Client: My target is an ACT domain-containing protein from Eubacteriales. What is the site like?

Consultant: It comprises a helix, a neighbouring strand and the loops around them. Every structure and change in binding we discuss is computed, not measured.

Client: The target sequence is: MKIKRINQEFSVCQVEDYSLVNMDSEYCFIEKTDEEKSLVCLTKEVPPNVIQREDDWKAFRIQGTLDFSLIGILARIAAILADHKISIFAVSTYNTDYVFVKKENYTKALEILEASGYMISDRRKVDICPYLQTL

My starting minibinder is: GNSSSYLDVDIPGGPGEPDARILARLSKDPEKMIRGLKEFIKVLEEILAKTEDPEYRRSLEENIEKARRELRKAEEELRRQNQ

Folding the sequences together gives this model.
């Protein structure tokens, strides 16, 4: 199992309806319930009919073969990050699982998960020094 | 077969603690679902052991019970598939 970074900024939104959503976007998470019309999308693509929005989310996804259902994996990740006072929002899709963290906590969250034994892929130089990893 | 539904769980952090919300697709493979639900219950029980606020304890206990019901369903489904 690998954790892969997504180098994009997201907003969690409540919208009036989905008519103005960019359905061609690479990232469009629609969570409609009987109580609300929720949308998670790129911040630059928040539709004009947004009712409420929360900006400054970043995401990573979980990839690879899983030994057990993702609900257990997501619960463990949530508990690890909660011990370090980091809130998450997690969404499963058919093939991929996404974890959203406030931007200010993103690098710390990935460092904590790596220290806990998770493999992080697609790293930037500023996040982890490659020289120190080889020691 | 396995349900294609989702389990939407809020894990309270308590006063001054962060919360977590998990919206997770339930596995169609009952063996994977059984293992995943067992880990999920174990995690919630670990959090419950550290939680003192009665309202948060009650919320965790409700989520544990929901997960146990889903576990029983997955175990029944595995028995049906093995007949």
């Amino acid at each position: 199992m690998k954790i892969k970074r997504i180098n994009q900024e997201f907003s969690v939104c409540q919208v009036e309806d989905y008519s103005l959503v960019n359905m061609d976007s690479e990232y469009c998470f629609i969570e409609k319930t009987d109580e609300e019309k929720s949308l998670v999308c790129l911040t630059k693509e928040v539709p004009p009919n947004v009712i409420q929005r929360e900006d400054d989310w970043k995401a990573f996804r979980i990839q690879g073969t899983l030994d057990f259902s993702l609900i257990g994996i997501l619960a463990r990740i949530a508990a690890i990050l909660a011990d370090h006072k980091i809130s998450i929002f997690a969404v499963s899709t058919y093939n991929t699982d996404y974890v959203f963290v406030k931007k200010e906590n993103y690098t710390k969250a990935l460092e904590i998960l790596e220290a806990s034994g998770y493999m992080i892929s697609d790293r930037r130089k500023v996040d982890i020094c490659p020289y120190l990893q080889t020691l | 077969g396995n349900s294609s539904s989702y389990l939407d769980v809020d894990i309270p952090g308590g006063p001054g603690e962060p919360d977590a919300r998990i919206l997770a697709r339930l596995s169609k493979d009952p063996e994977k679902m059984i293992r995943g639900l067992k880990e999920f219950i174990k995690v919630l029980e670990e959090i419950l052991a550290k939680t003192e606020d009665p309202e948060y304890r009650r919320s965790l206990e409700e989520n544990i019970e929901k997960a146990r019901r889903e576990l029983r369903k997955a175990e029944e489904e595995l028995r049906r598939q093995n007949q």

Binder Leu7 sits in the first strand. Is Leu7Pro predicted to give a stronger binder, a weaker binder or no change?

Consultant: A weaker binder is predicted, relative to the reference, meaning the best design so far, here the start. Neither docks reliably, so I cannot assign contacts. Proline lacks a backbone NH and may disrupt the strand.

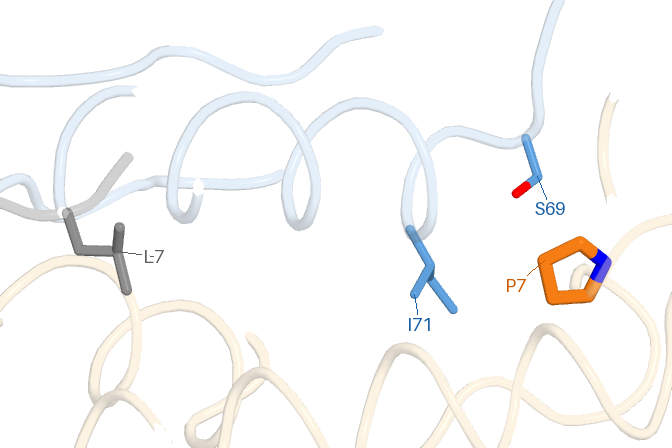
Leu7Pro near target Ser69 and Ile71, with the old binder laid onto the new pose, the old side chain gray, the new orange and target residues blue. In every panel, a dashed line is a polar contact in that particular model; only those that persist from model to model count as bonds in the text.

Client: Asp19Asn+Phe40Ile alters a loop and the first helix, where partners are unknown. How is the favourability of binding affected?

Consultant: It is predicted to go down, with placement still uncertain. Losing either the charge or the aromatic ring could be responsible.

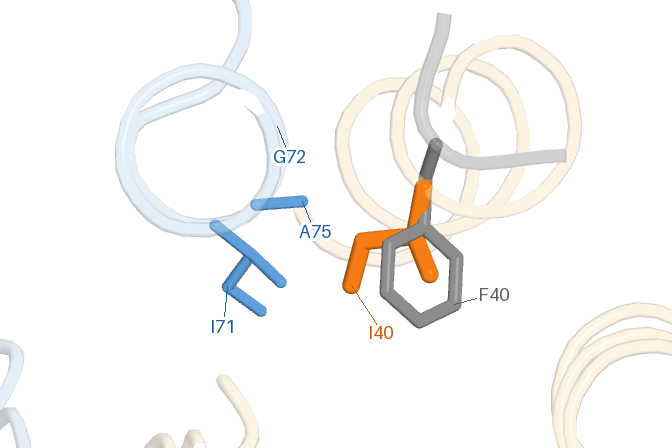
Phe40Ile beside target Ile71, Gly72 and Ala75.

Client: Would I regret ordering Arg35Val, in the first helix?

Consultant: Not really; predicted binding is about unchanged. Trading a long, positive side chain for a short, nonpolar one leaves the docking unresolved.

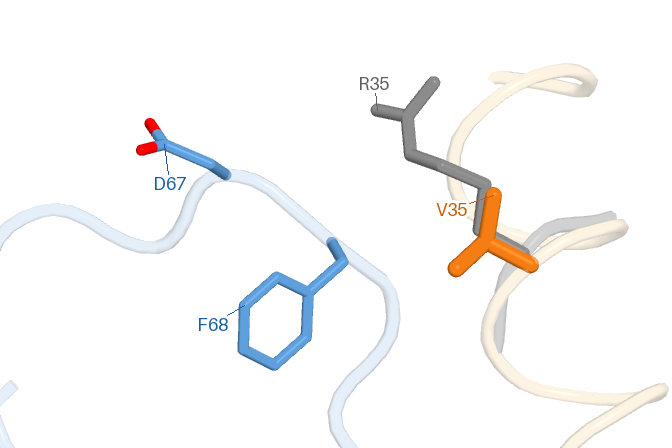
Arg35Val beside target Asp67 and Phe68.

Client: Does Lys28Val+Gly36Phe, in a loop and the first helix, gain or lose affinity?

Consultant: Neither; computed affinity stays about level. Both edits add hydrophobic surface, yet no dependable binding mode emerges.

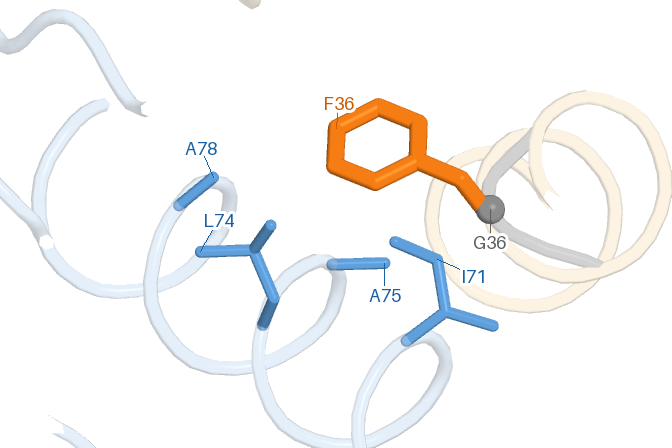
Gly36Phe near target Ile71, Leu74, Ala75 and Ala78, with the old binder laid onto the new pose.

Client: How would you sort Pro18Ile, in the loop before the second strand: stronger, weaker or unchanged?

Consultant: Weaker, by prediction. There are no trustworthy contacts to explain it, though removing proline's ring may loosen the loop.

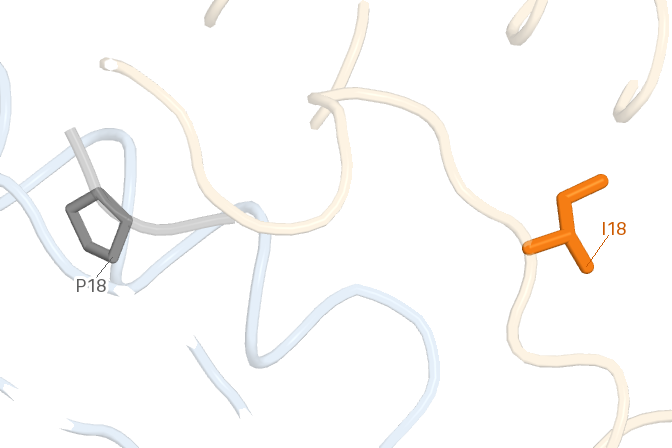
Pro18Ile, with the old binder laid onto the new pose and no target residue close enough to draw.

Client: Glu39Val removes a negative charge from the first helix. What happens to the favourability of binding?

Consultant: It is essentially unaffected in the prediction, and the binder still has no settled position.

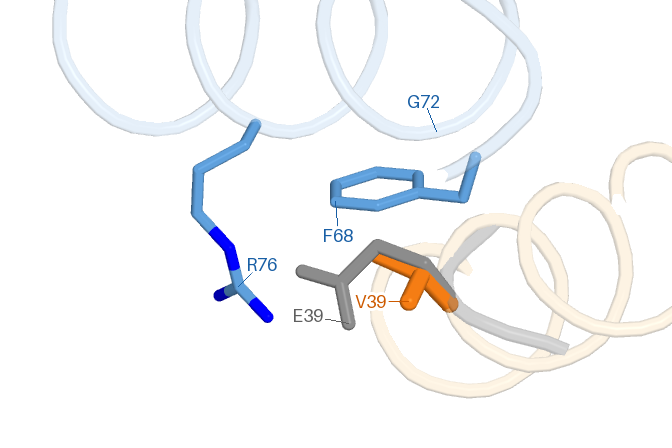
Glu39Val beside target Phe68, Gly72 and Arg76.

Client: Is Ala24Tyr, in the second strand, an order I'd regret?

Consultant: Probably; predicted binding gets worse. Tyrosine may be too bulky here, but the geometry is too uncertain to tell.

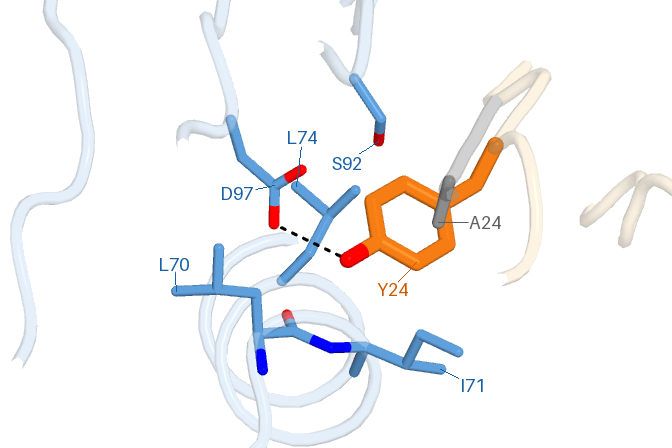
Ala24Tyr among target Leu70, Ile71, Leu74, Ser92 and Asp97.

Client: Tell me whether Leu23Met+Ala24Glu, in that same strand, gains or loses affinity.

Consultant: It loses predicted affinity, again without clear docking. Both variants that enlarge binder Ala24 fare worse, suggesting limited room, although the methionine could also contribute.

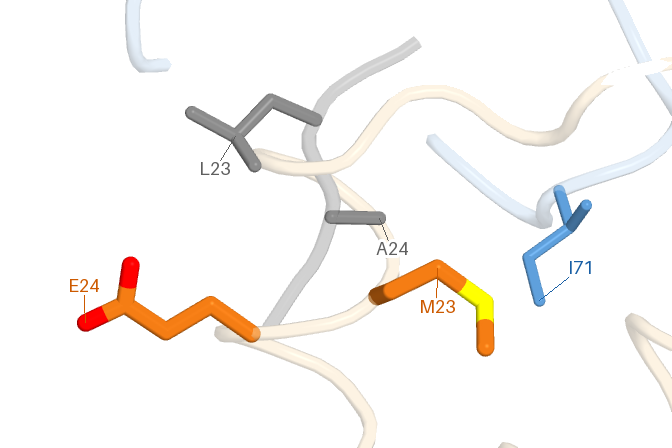
Leu23Met+Ala24Glu near target Ile71, with the old binder laid onto the new pose.

Client: Is Lys32Tyr, in the first helix, stronger, weaker or no different?

Consultant: No real change is expected. An aromatic ring in place of the charge does not settle the binder onto the target.

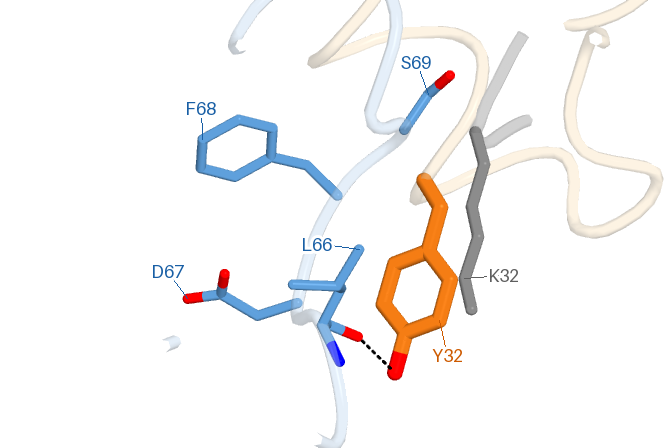
Lys32Tyr beside target Leu66, Asp67, Phe68 and Ser69.

Client: How does Ser27Arg, in the loop after the second strand, affect binding thermodynamically?

Consultant: Computed favourability goes down. A small polar residue becomes large and charged, but without reliable contacts the cause stays open.

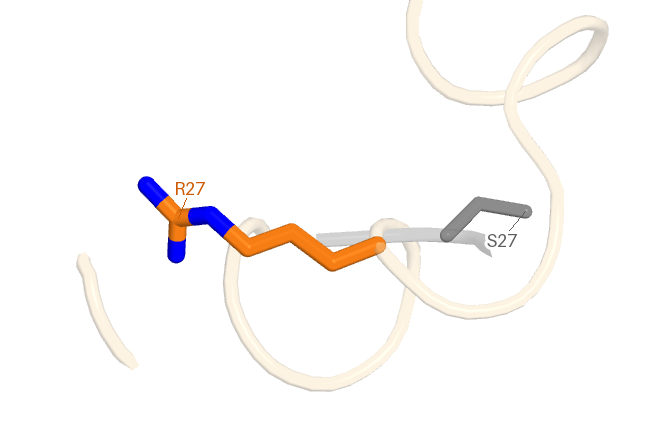
Ser27Arg, with the old binder laid onto the new pose and no target residue close enough to draw.

Client: Binder Ala20 lies in the second strand, with no established partner. Would I regret Ala20Ile?

Consultant: No, predicted binding improves greatly, and this becomes the reference. The binder now docks convincingly, with its Ile20 grazing target Ala78, Ala82 and Ile88. Such light contact hardly explains so large a gain. Isoleucine favors strand conformations, so it may also steady the binder's strand for pairing with the target's.

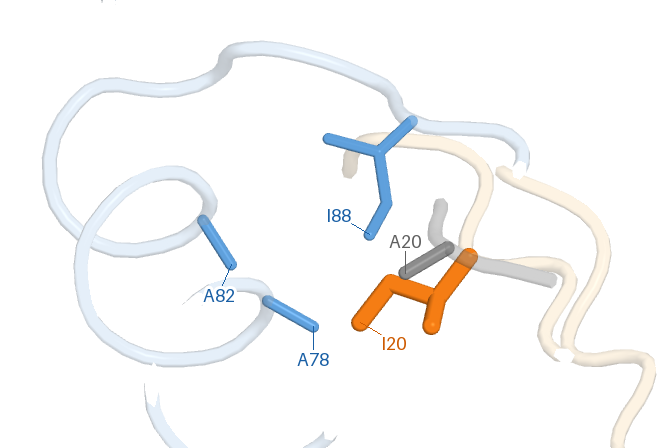
Ala20Ile beside target Ala78, Ala82 and Ile88.

Client: In this reference, binder Asp19 hydrogen-bonds through its backbone to target Ser87 and Ile88, and binder Ser27 brushes target Ser69. Does Asp19Ile+Ser27Tyr gain or lose affinity?

Consultant: It loses a great deal of predicted affinity, and the docking becomes unreliable. Either replacement might distort a loop flanking the second strand; their effects cannot be separated here.

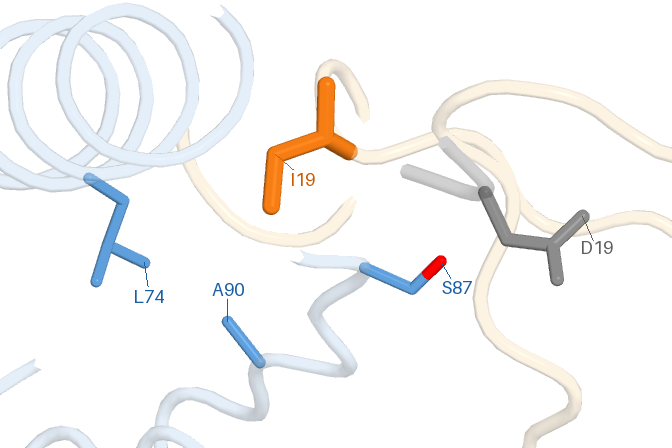
Asp19Ile near target Leu74, Ser87 and Ala90, with the variant laid onto the earlier design's pose.

Client: Binder Ile47, in the first helix, rests against target Ala79. Does Ile47Met bind more strongly, more weakly or the same?

Consultant: More strongly, by prediction, so it joins Ala20Ile in the reference. Methionine meets the same alanine, so the contacts alone don't explain the gain. Its flexible, unbranched chain may fit more comfortably.

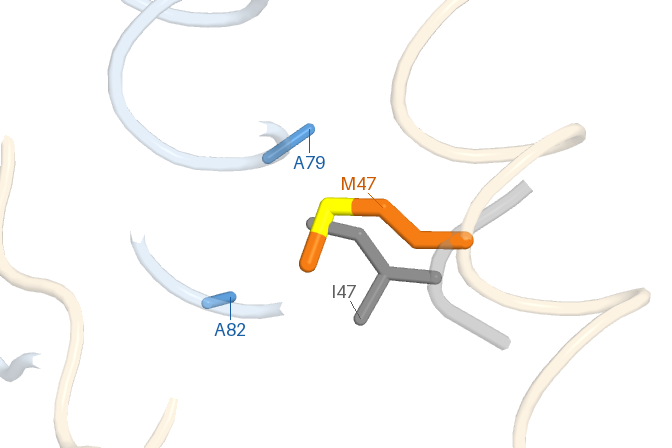
Ile47Met beside target Ala79 and Ala82.

Client: Binder Pro18 nestles against target Ala82, Lys85, Ile86 and Ser87, while binder Met33, in the first helix, has no consistent partner. How does Pro18Asn+Met33Arg affect favourability?

Consultant: It is predicted to go down. The asparagine keeps those neighbours and the arginine skims target Ser69. Elsewhere, binder Glu17 loses its salt bridge to target Lys85, and binder Arg35 leaves target Phe68, suggesting that the disturbance spreads.

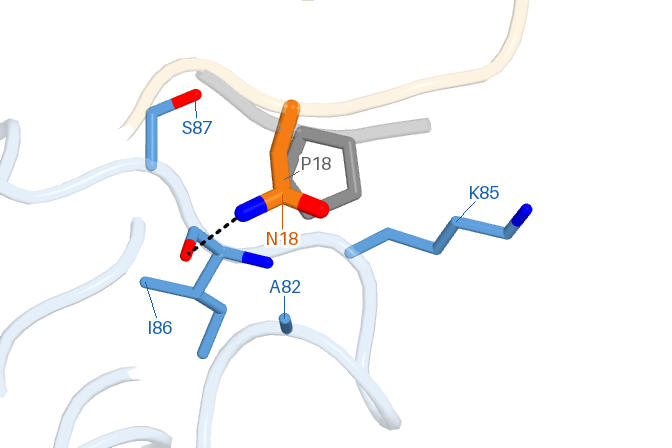
Pro18Asn beside target Ala82, Lys85, Ile86 and Ser87.

Client: Binder Leu23 leans on target Glu31 and pairs its backbone with target Ala90 and Ser92. Would I regret ordering Leu23Ser?

Consultant: Not really; modelled binding is about the same, and the reference stays. Serine gives up the packing but keeps the pairing and adds a backbone hydrogen bond to target Ser92. The backbone seems to matter most here.

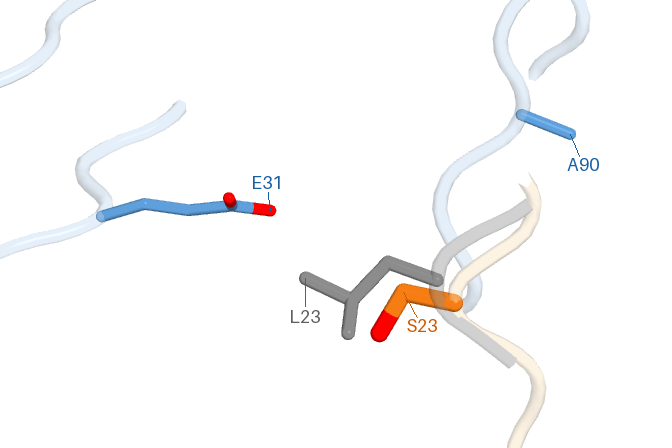
Leu23Ser beside target Glu31 and Ala90.

Client: Does Pro18Asn alone gain or lose affinity, replacing the ring that meets target Ala82 and Lys85 through Ser87?

Consultant: Predicted affinity falls sharply. Asparagine hydrogen-bonds to target Ser87 and the backbone of target Lys85, but leaves target Ala82, and binder Glu17 again loses its salt bridge. Proline probably holds the loop in a shape worth more than those new bonds. The milder loss with Met33Arg suggests that edit partly compensates.

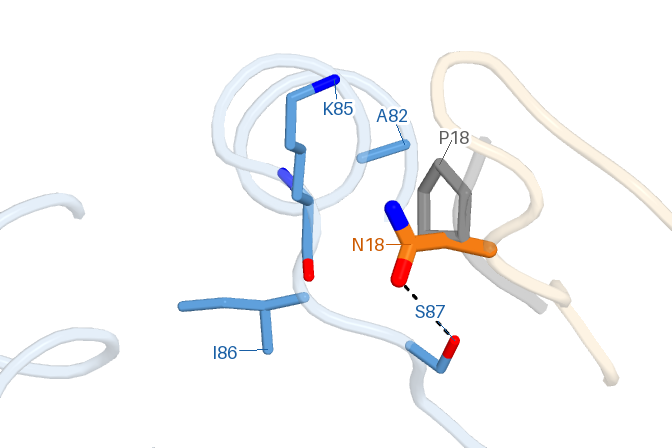
Pro18Asn among target Ala82, Lys85, Ile86 and Ser87.

Client: Binder Asp19 has its backbone bonds to target Ser87 and Ile88, and binder Lys32 lies against target Phe68. Where does Asp19Tyr+Lys32Ala fall: stronger, weaker or unchanged?

Consultant: About unchanged in the prediction, so neither edit is kept. Tyrosine retains the backbone bonds and alanine still reaches target Phe68, although binder Arg35 loses contact with that ring. Both edits may be tolerated, or their effects may cancel.

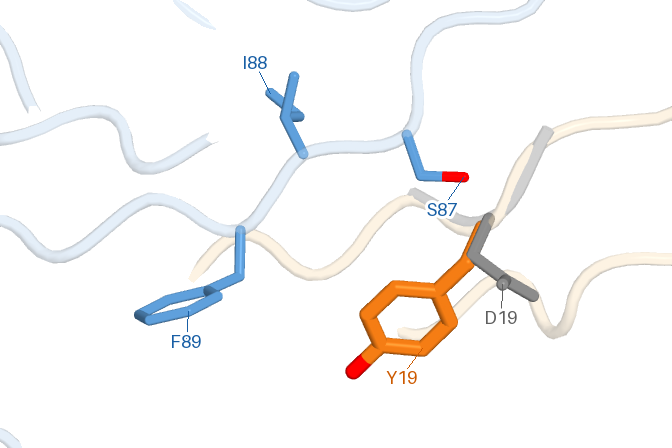
Asp19Tyr beside target Ser87, Ile88 and Phe89.

Client: Binder Gly16, in a loop, makes a backbone hydrogen bond to target Lys85, and binder Lys32 meets target Phe68. How does Gly16Asp+Lys32Ile affect the favourability of binding?

Consultant: It is predicted to go up, and both edits enter the reference. Aspartate keeps the backbone bond, while isoleucine covers target Asp67 as well as Phe68. Broader packing may help, as may a negative charge near the target's lysine, but neither edit can take sole credit.

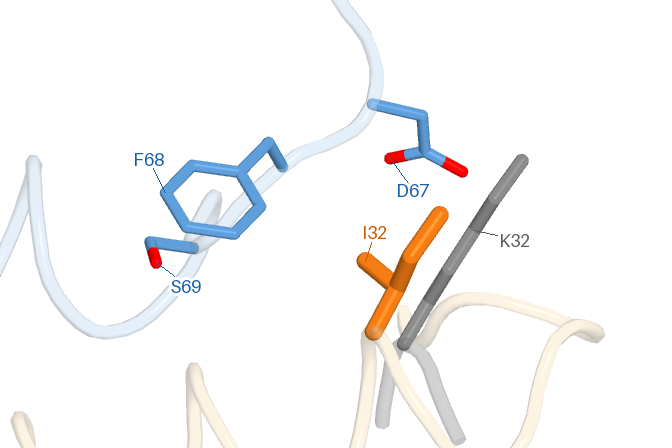
Lys32Ile beside target Asp67, Phe68 and Ser69.

Client: Binder Asp19 still bonds to target Ser87 and Ile88. Would I regret Asp19Ile by itself?

Consultant: Probably; expected binding gets worse. Both backbone bonds survive, so the contacts don't explain it. Since the tyrosine variant holds level, isoleucine's branching next to the backbone may trouble this loop more than the lost charge does.

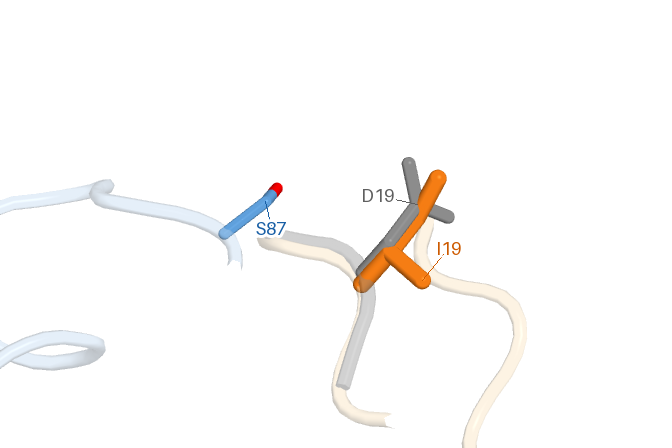
Asp19Ile beside target Ser87.

Client: Which design comes out best overall?

Consultant: The one carrying Gly16Asp+Ala20Ile+Lys32Ile+Ile47Met, with a confidently modelled interface and far better predicted binding than the start: GNSSSYLDVDIPGGPDEPDIRILARLSKDPEIMIRGLKEFIKVLEEMLAKTEDPEYRRSLEENIEKARRELRKAEEELRRQNQ

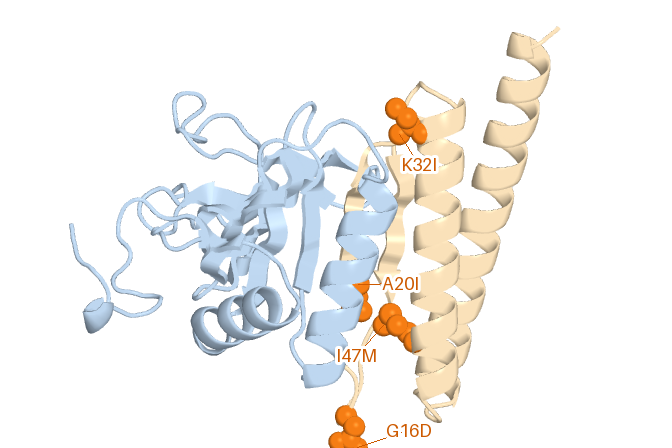
The whole final complex, with the target pale blue, the binder pale orange and side chains that differ from the start as orange spheres.

Client: What does this target want from a binder?

Consultant: The predictions favor strand pairing beside a hydrophobic face. The backbones of binder Asp19, Arg21 and Leu23 pair with target Ile88, Ala90 and Ser92. Alongside, they favor isoleucine at binder position 20, against target Ala78, and rigid proline at binder position 18.

Nonpolar side chains cover the target's helix: binder Leu7, Ala24 and Phe40 meet target Ile71, binder Ile22 meets target Leu74, binder Val43 meets target Ala75, and flexible binder Met47 meets target Ala79. Binder Ile32, on target Phe68, is favored in company with binder Asp16. Salt bridges link binder Arg21 to target Glu31, binder Glu39 and Glu46 to target Arg76, and binder Lys50 to target Asp83, though their individual worth in this complex is unknown.

The predictions argue against replacing binder Pro18 or putting isoleucine at binder position 19, and more tentatively against proline at binder position 7 or larger side chains at 24 and 27. They favor preserving the shape of the loop and strand over simply adding hydrogen bonds or hydrophobic bulk.